The site on this DUF4188 domain-containing protein from Actinomycetes posed a problem of mixed chemistry. Aliphatic and aromatic side chains spread across a helix, neighbouring strands and a loop, with arginines among them, so a binder had to cover greasy surface while accommodating positive charge. All structures and binding effects described here were computed, and none was measured.

Target sequence: MRTTDFSAVPLAGQANAMFVGATRYAGLGSILLLSRRFFRMVKQMKRMSGYRWHTVYYRFPFTLGTIAFFDDRDALLKFARSKTHRDLMCWITDNGTRHAKAGFIRLYDADPHGYSNGVWRAEDTTMSHIETFTPLSTETAGPPVHRS

Starting minibinder, 63 residues: DDDPEYKPSEKELRKFVRKLVKLAEKLGFSKETIIFKLDFLRRRSINPKLKKILQEAIEKLRQ

The two are predicted to dock like this:
């Protein structure tokens, strides 16, 4: 069902801002020296007001990426300006990029409109005209789409 | 080196993990710290073979 209310869904789905980033580190030494700084940054990030959820992935051999979700862009930018995040970025980019060969950060804002079913639907009084959504796992149909 | 179609062999993965542990020991990290670093990579790896190899290395260090 089409809605703008995601207050009852899992925390990542409640977020209105997300970042995706990754760094390709220079080698084994950089990976080994990174973990303390990275762990400290993650600990602070999880304590920030407006933090919702994150995941980290490792792509062999030297790439670590982060996807993180925050209440809104302001909460995300407050984390981006935080000391532990800035300290990590300074270490990564230490004059001449001694610890990283490549990297990126992209920021995303949520579309205020989306879809939920009766299992995770918040307040659905505005959606009472839409029948119960059948999950895709039954293999009978795709997700319903609200057309203009 | 970040080619999405690159699929490292089991030999390459084992060699990488062995070199990582040896370098960590050379740098003076404690056994507990090396285990922490390997476990961090293991939990975050998207490669199932690498996860298994990292787990094996962790278990060997705990012995």
């Amino acid at each position: 069902m089409r809605t703008t209310d995601f207050s009852a869904v899992p925390l990542a789905g409640q977020a209105n801002a997300m970042f995706v980033g990754a760094t390709r580190y220079a080698g084994l030494g950089s990976i080994l020296l990174l973990s303390r700084r990275f762990f400290r940054m993650v600990k602070q990030m999880k304590r920030m007001s407006g933090y919702r959820w994150h995941t980290v992935y490792y792509r062999f051999p030297f790439t670590l990426g982060t996807i993180a979700f925050f209440d809104d862009r302001d909460a995300l930018l407050k984390f981006a300006r935080s000391k532990t995040h800035r300290d990590l970025m300074c270490w990564i980019t230490d004059n001449g990029t001694r610890h990283a060969k490549a990297g990126f950060i992209r920021l995303y804002d949520a579309d205020p409109h989306g879809y939920s079913n009766g299992v995770w639907r918040a307040e659905d009084t505005t959606m009472s005209h839409i029948e119960t959504f059948t999950p895709l796992s039954t293999e009978t149909a795709g997700p319903p789409v609200h057309r203009s | 080196d970040d080619d999405p179609e690159y699929k490292p062999s089991e030999k390459e993965l084992r060699k990488f993990v062995r070199k990582l542990v040896k370098l960590a020991e050379k740098l003076g990290f404690s056994k507990e710290t090396i285990i922490f670093k390997l476990d961090f990579l293991r939990r975050r790896s998207i490669n199932p073979k690498l996860k298994k190899i990292l787990q094996e290395a962790i278990e060997k260090l705990r012995q």

In the starting model, binder helix 1 lay against target Leu28, Leu32 and the Phe60 loop, while helix 2 reached from the target helix to the strand bearing target Tyr58. Each mutant was made from the best design so far, the incumbent, and compared with it. Below, residues belong to the binder unless marked as the target's.

## Leu13→Val and Lys37→Trp

Leu13→Val with Lys37→Trp scored about level with the starting design, which remained the incumbent. In helix 1, valine still reached target Phe60. In helix 2, tryptophan gave up the lysine's hydrogen bonds to target Ser35 and the target Leu32 backbone, and lay against target Ile31, Ser35, Phe39 and Leu64. New nonpolar contact may have offset the lost polar bonds.

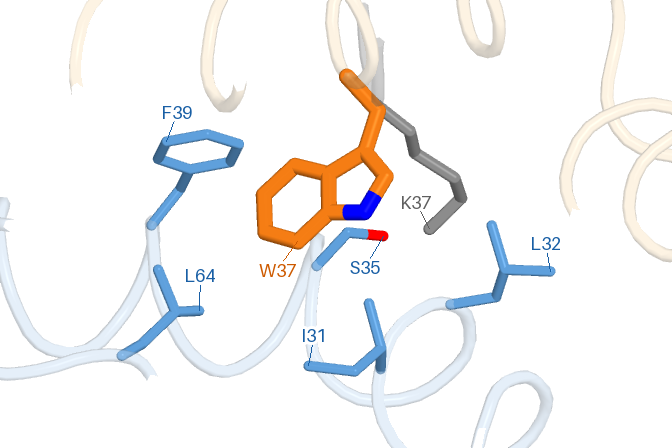
Lys37→Trp near target Ile31, Leu32, Ser35, Phe39 and Leu64, with the old side chain gray, the new one orange and target residues blue. Only one of the repeated predictions is pictured each time, with dashes for its possible hydrogen bonds; the discussion ignores those that don't recur across predictions.

## Phe16→Ala and Leu20→Glu

The mutant carrying Phe16→Ala and Leu20→Glu was predicted to bind far worse and was dropped. From helix 1, Phe16 had covered target Leu28, Phe60, Pro61 and Phe62, and Leu20 had met target Leu28 and Leu32. The mutant could not be placed reliably. Removing the ring, putting a charge against leucines, or both could have been responsible.

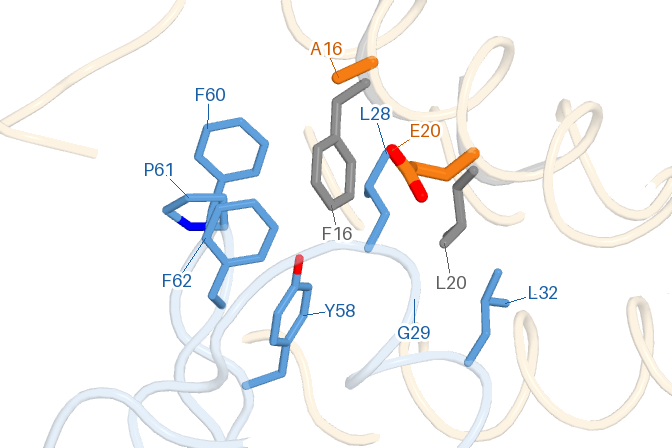
Phe16→Ala and Leu20→Glu, overlaid on the earlier pose, near target Leu28, Leu32, Phe60 and Phe62.

## Thr33→Glu and Arg44→Ile

With Thr33→Glu and Arg44→Ile, both in helix 2, the modelled interface improved, giving a new incumbent. Thr33 had no steady partner, whereas glutamate formed a salt bridge with target Arg36. Isoleucine kept the arginine's contacts with target Val56 and Tyr58 and exchanged target Tyr57 for target Leu64, although backbone hydrogen bonds to target Tyr58 disappeared. Charge pairing and a better nonpolar match were both plausible causes, but neither was tested alone.

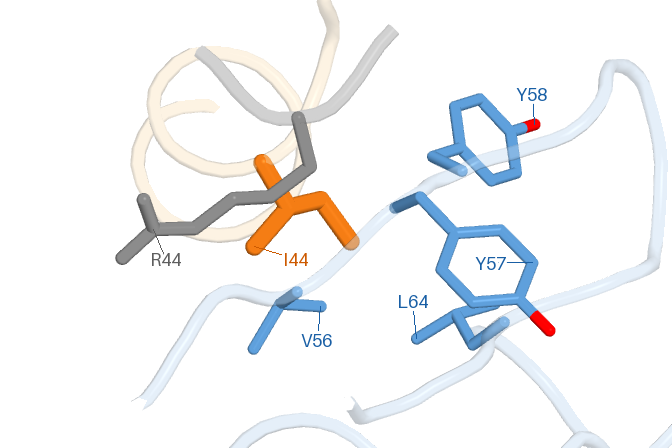
Arg44→Ile beside target Val56, Tyr57, Tyr58 and Leu64.

## Lys49→Leu

Lys49→Leu left predicted binding essentially unchanged and was not kept. Neither side chain at this helix 3 position made lasting contact with the target, so the added hydrophobicity presumably had nothing to cover.

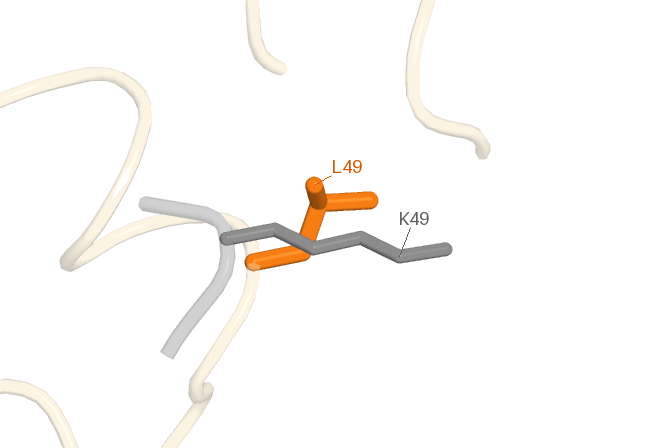
Lys49→Leu, with no target residue near enough to be drawn.

## Ala24→Tyr

Ala24→Tyr scored far below the incumbent and was discarded. This helix 1 position still touched target Leu32, but Leu20 lost its contact with that residue and Phe16 lost target Pro61. The ring probably needed more room than was available and shifted the binder, a cost that restored backbone bonds to target Tyr58 did not repay.

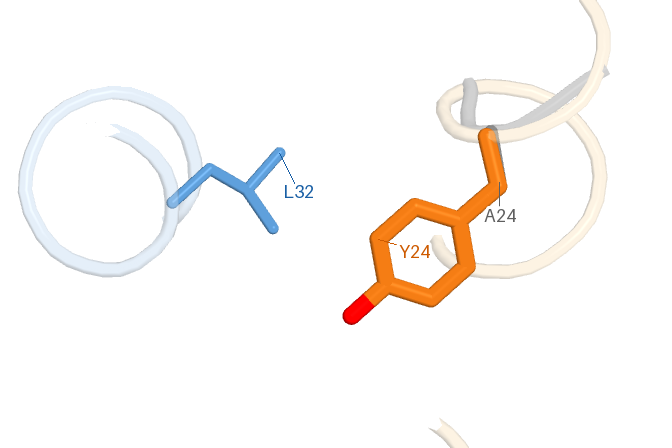
Ala24→Tyr at target Leu32, with the old binder superimposed on the new pose.

## Ala24→Met

Ala24→Met also underperformed heavily in silico, and alanine stayed. Methionine kept the contact with target Leu32, but Lys37 lost its hydrogen bond to that residue's backbone and Phe36 left target Ser35. Even a flexible side chain seemed too large here.

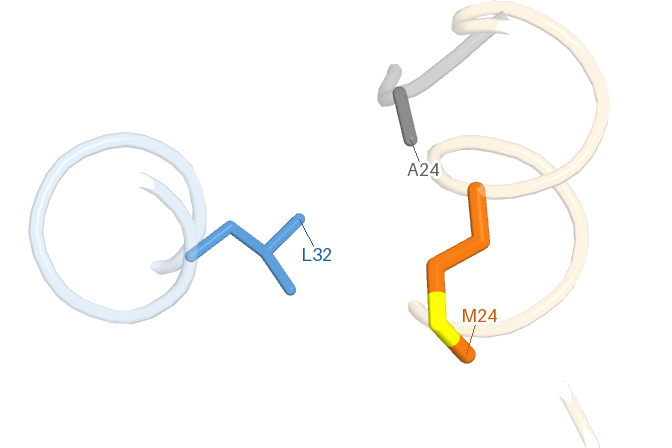
Ala24→Met beside target Leu32.

## Leu13→Asp

Leu13→Asp was expected to reduce affinity sharply and was rejected. Leucine had rested against target Phe60, and with aspartate no dependable binding arrangement emerged. Valine had been tolerated in the first mutant, which pointed to the cost of stripping water from a carboxylate beside an aromatic ring, more than to the shorter side chain.

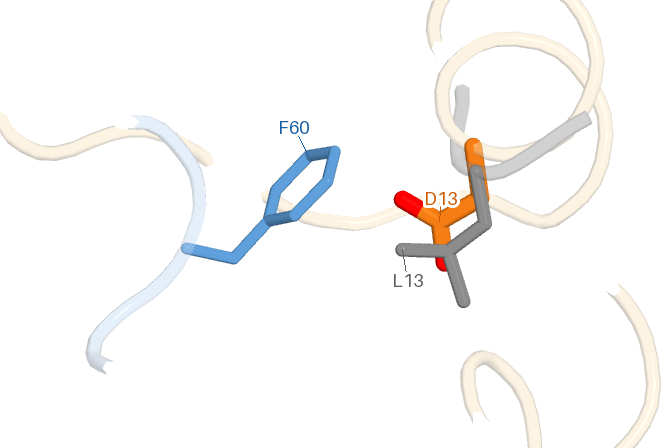
Leu13→Asp next to target Phe60.

## Ser45→Ala

Ser45→Ala outperformed the incumbent in silico and replaced it. In the loop after helix 2, serine and alanine alike only grazed target Tyr58, so direct contact did not explain the gain. However, Ile44 regained a backbone hydrogen bond to target Tyr58, and both Ile44 and Ile46 reached target Tyr57. Alanine may have favored a backbone shape that fitted the target strand.

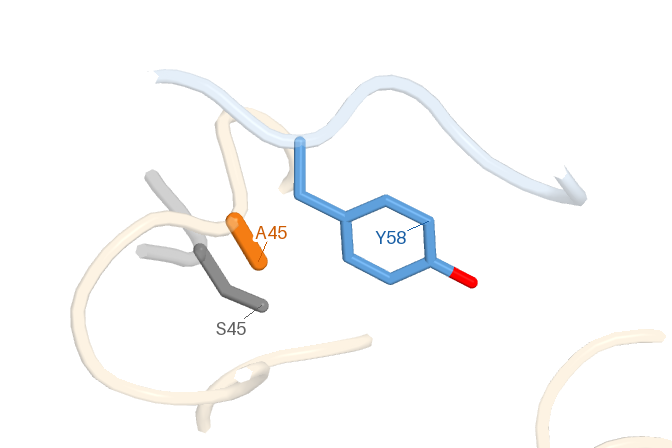
Ser45→Ala near target Tyr58.

## Asp2→Glu

Asp2→Glu made no appreciable difference to predicted binding, and the incumbent stood. Aspartate, in the N-terminal loop, had formed a salt bridge with target Arg24, while glutamate found no steady partner. That bridge apparently contributed little, as is common for exposed ion pairs.

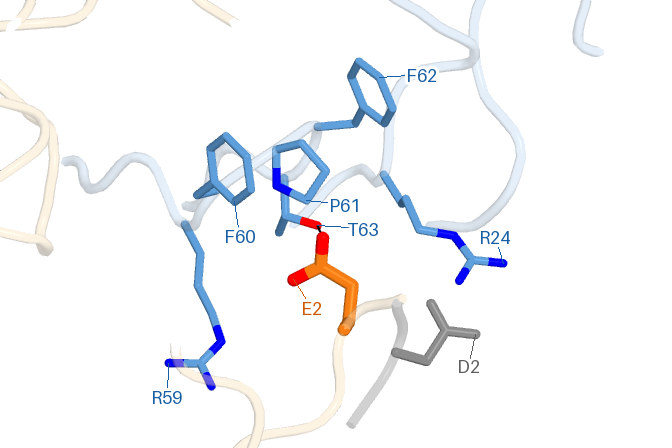
Asp2→Glu with target Arg24, Arg59 and the Phe60 loop.

## Phe16→Trp and Lys37→Glu

The modelled interface deteriorated greatly with Phe16→Trp and Lys37→Glu, and neither was kept. Tryptophan retained target Leu28, Phe60 and Pro61 but traded target Phe62 for target Tyr58. Glutamate still hydrogen-bonded to target Ser35, though no longer to the target Leu32 backbone, and neighbouring Phe36 lost target Ser35 and Arg36. An oversized ring or the loss of lysine's donor group might each have hurt.

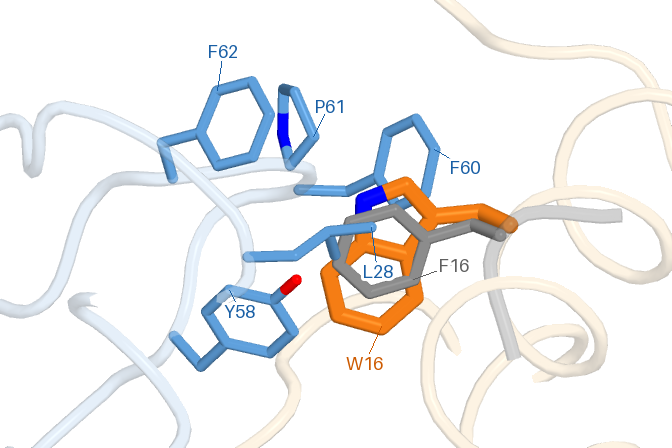
Phe16→Trp among target Leu28, Tyr58, Phe60, Pro61 and Phe62.

## Leu13→Asn and Phe16→Met

Combining Leu13→Asn with Phe16→Met gave a mutant predicted to bind much worse, which was set aside. Asparagine only skimmed target Phe60, and methionine did not reach target Phe62 as the ring had. Tyr6 and Pro8 also came away from target Phe60, although Val17 gained contact. The nonpolar enclosure of this target loop appeared to loosen, through either mutation or both.

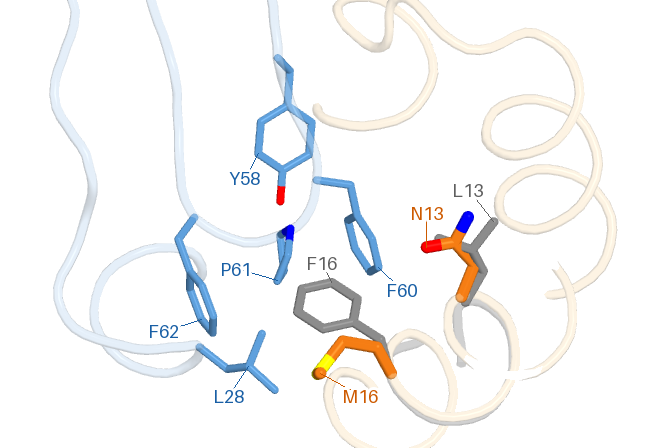
Leu13→Asn and Phe16→Met around target Leu28, Phe60, Pro61 and Phe62.

## Leu20→Ser and Leu27→Phe

Leu20→Ser with Leu27→Phe roughly tied the incumbent in silico and did not displace it. Serine largely withdrew from target Leu28 and Leu32. Further along helix 1, where Leu27 had only brushed target Leu32, phenylalanine covered target Gly29, Leu32 and Leu33. A loss at one position may have cancelled a gain at the other.

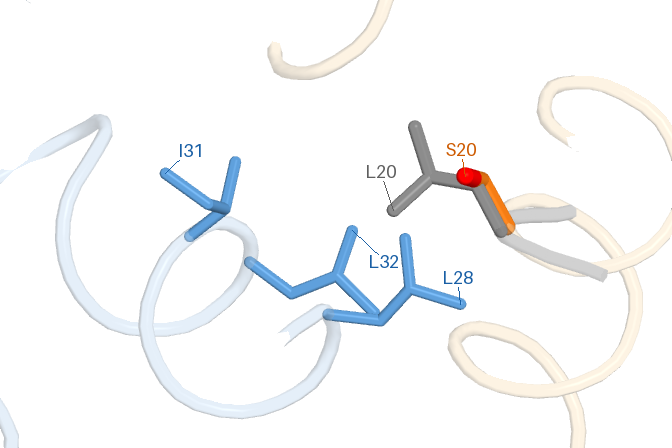
Leu20→Ser facing target Leu28, Ile31 and Leu32.

## Leu23→Val

Predicted affinity held steady with Leu23→Val, so leucine was retained. Valine made the same contacts from helix 1 to target Leu28 and Leu32, and Lys19 now also touched target Leu28. A smaller aliphatic group seemed sufficient.

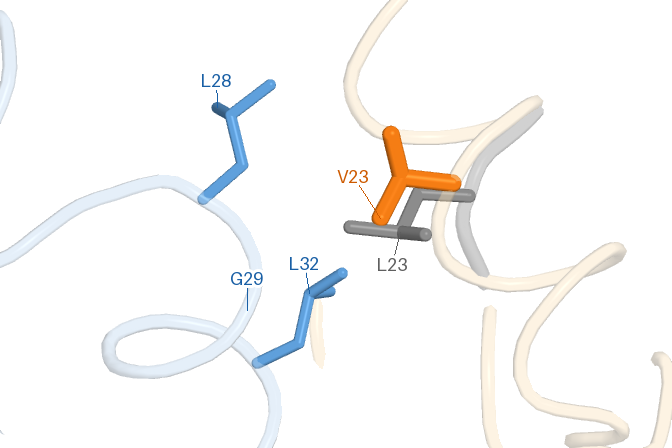
Leu23→Val beside target Leu28, Gly29 and Leu32.

## Pro8→Asn and Leu41→Phe

Pro8→Asn together with Leu41→Phe scored below the incumbent and was not adopted. Loop position 8 still met target Phe60, and position 41 in helix 2 still met target Ile31 and Tyr58. Elsewhere, Tyr6 lost target Phe60 and Asp2 its salt bridge. Losing proline's rigidity may have loosened the N-terminal loop, though crowding by the new ring was also possible.

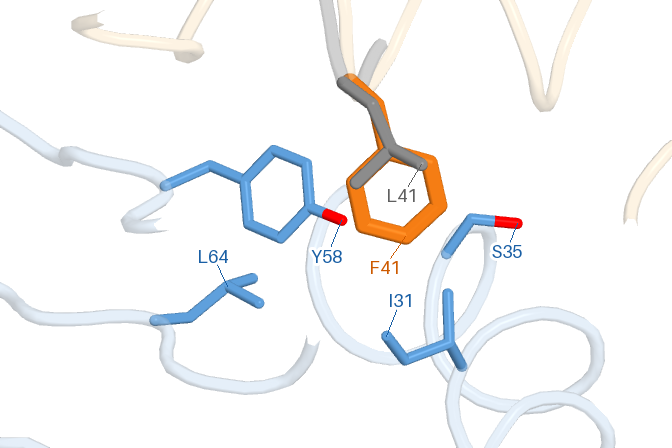
Leu41→Phe among target Ile31, Ser35, Tyr58 and Leu64.

## Asp2→Thr and Ala24→Glu

Asp2→Thr plus Ala24→Glu was expected to reduce affinity greatly, and the incumbent remained. The original residues had engaged target Arg24 and Leu32, respectively, but the mutant's placement was too uncertain to assign contacts. Glu24 was the likelier cause, since losing the Asp2 bridge had earlier been harmless and enlarging Ala24 had not.

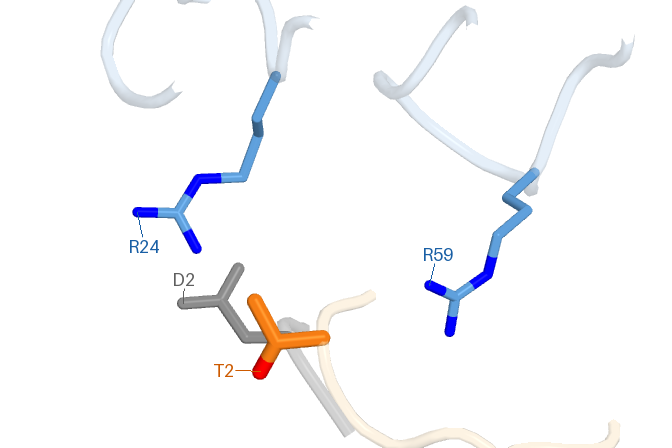
Asp2→Thr near target Arg24 and Arg59.

## Asp1→Asn and Leu27→Met

The mutant with Asp1→Asn and Leu27→Met was predicted to bind better and became the incumbent. Position 1 had no lasting target contact before or after. Methionine replaced leucine's marginal touch on target Leu32 with contact to target Leu33. Extending the nonpolar patch was the more evident explanation, although removing the terminal aspartate's charge could also have mattered.

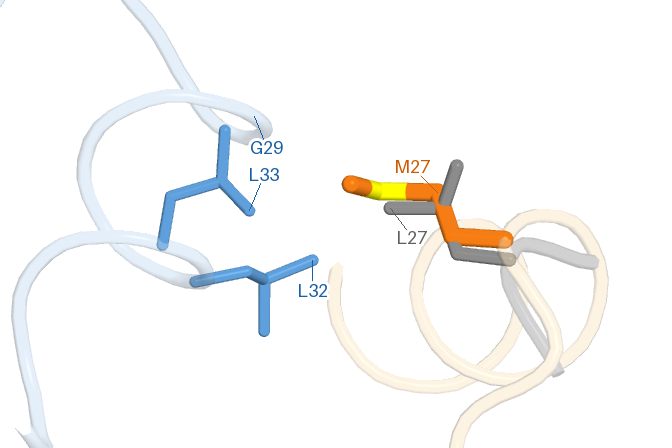
Leu27→Met beside target Gly29, Leu32 and Leu33.

## Ala24→Leu and Ile44→Leu

Ala24→Leu with Ile44→Leu underperformed by a wide margin in silico and was dropped. Leu24 still met target Leu32, but Leu23 lost that contact, and Phe16 lost target Pro61 and Phe62. Leu44 kept its backbone bond and contacts with target Val56 and Tyr58, while leaving target Tyr57 and Leu64. The helix 1 losses again suggested crowding at position 24, perhaps compounded by a poorer fit at 44.

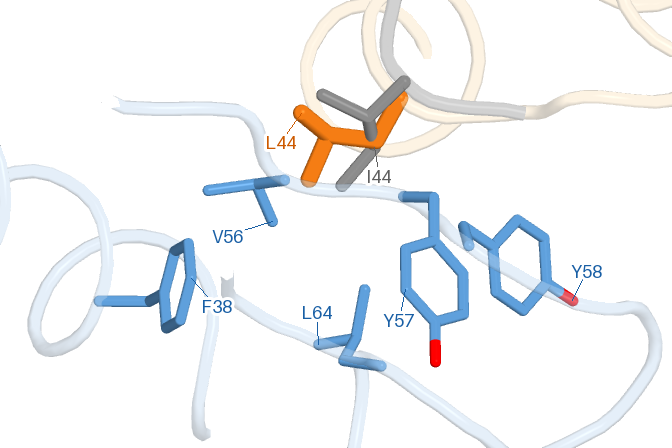
Ile44→Leu with target Phe38, Val56, Tyr57, Tyr58 and Leu64.

## Ala24→Ile and Leu41→Ile

With Ala24→Ile and Leu41→Ile, the modelled interface deteriorated severely, and neither was carried forward. Ile24 stayed against target Leu32, while Ile41 kept target Tyr58 but lost target Ile31. Phe16 also parted from target Phe62, and Phe40 from target Leu64. Excess bulk at 24 fitted the earlier results, but the share of each mutation was unresolved.

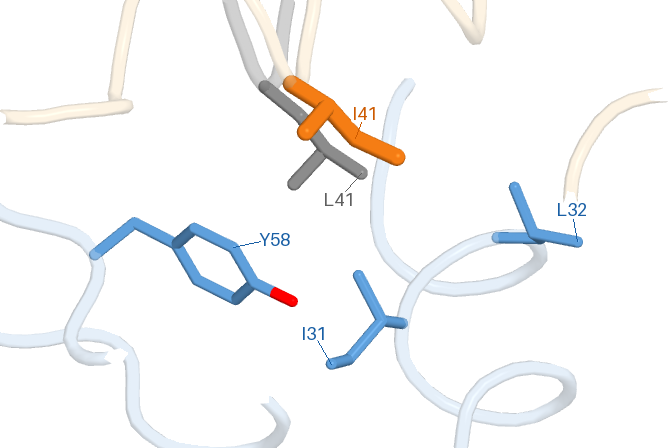
Leu41→Ile near target Ile31, Leu32 and Tyr58.

## The resulting design

The best design overall carried Asp1→Asn, Leu27→Met, Thr33→Glu, Arg44→Ile and Ser45→Ala. It was predicted to bind far better than the start, and its interface was modelled with confidence.

Final sequence: NDDPEYKPSEKELRKFVRKLVKLAEKMGFSKEEIIFKLDFLRRIAINPKLKKILQEAIEKLRQ

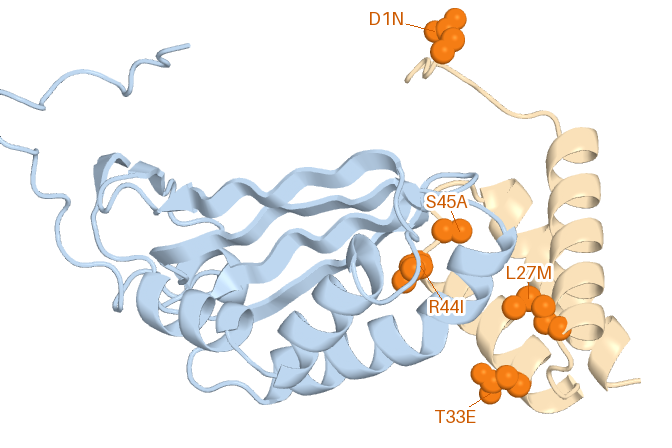
The whole final complex, with the target pale blue, the binder pale orange and side chains that differ from the start as orange spheres.

## What this target wanted from a binder

The predictions favored a nonpolar face on helix 1 with closely matched side-chain sizes. Position 13 suited an aliphatic residue against target Phe60, and phenylalanine at 16 spanned target Leu28 and the adjacent target loop, though its replacements were only tested in pairs. Leu20, Leu23 and Ala24 covered target Leu32, with valine tolerated at 23, and Met27 extended the face to target Leu33.

On helix 2, the favored design paired Glu33 with target Arg36, hydrogen-bonded Lys37 to the target helix, and covered nonpolar surface with Phe36, Phe40 and Leu41. Along the target strand, it combined isoleucines at 44 and 46, whose backbones bonded to target Tyr58, with alanine at 45, the only gain isolated by a single mutation.

The predictions argued most clearly against anything larger than alanine at 24 and against aspartate, and probably other polar residues, at 13. The salt bridge to target Arg24 appeared dispensable, and a hydrophobic residue at 49, away from the target, brought no predicted benefit.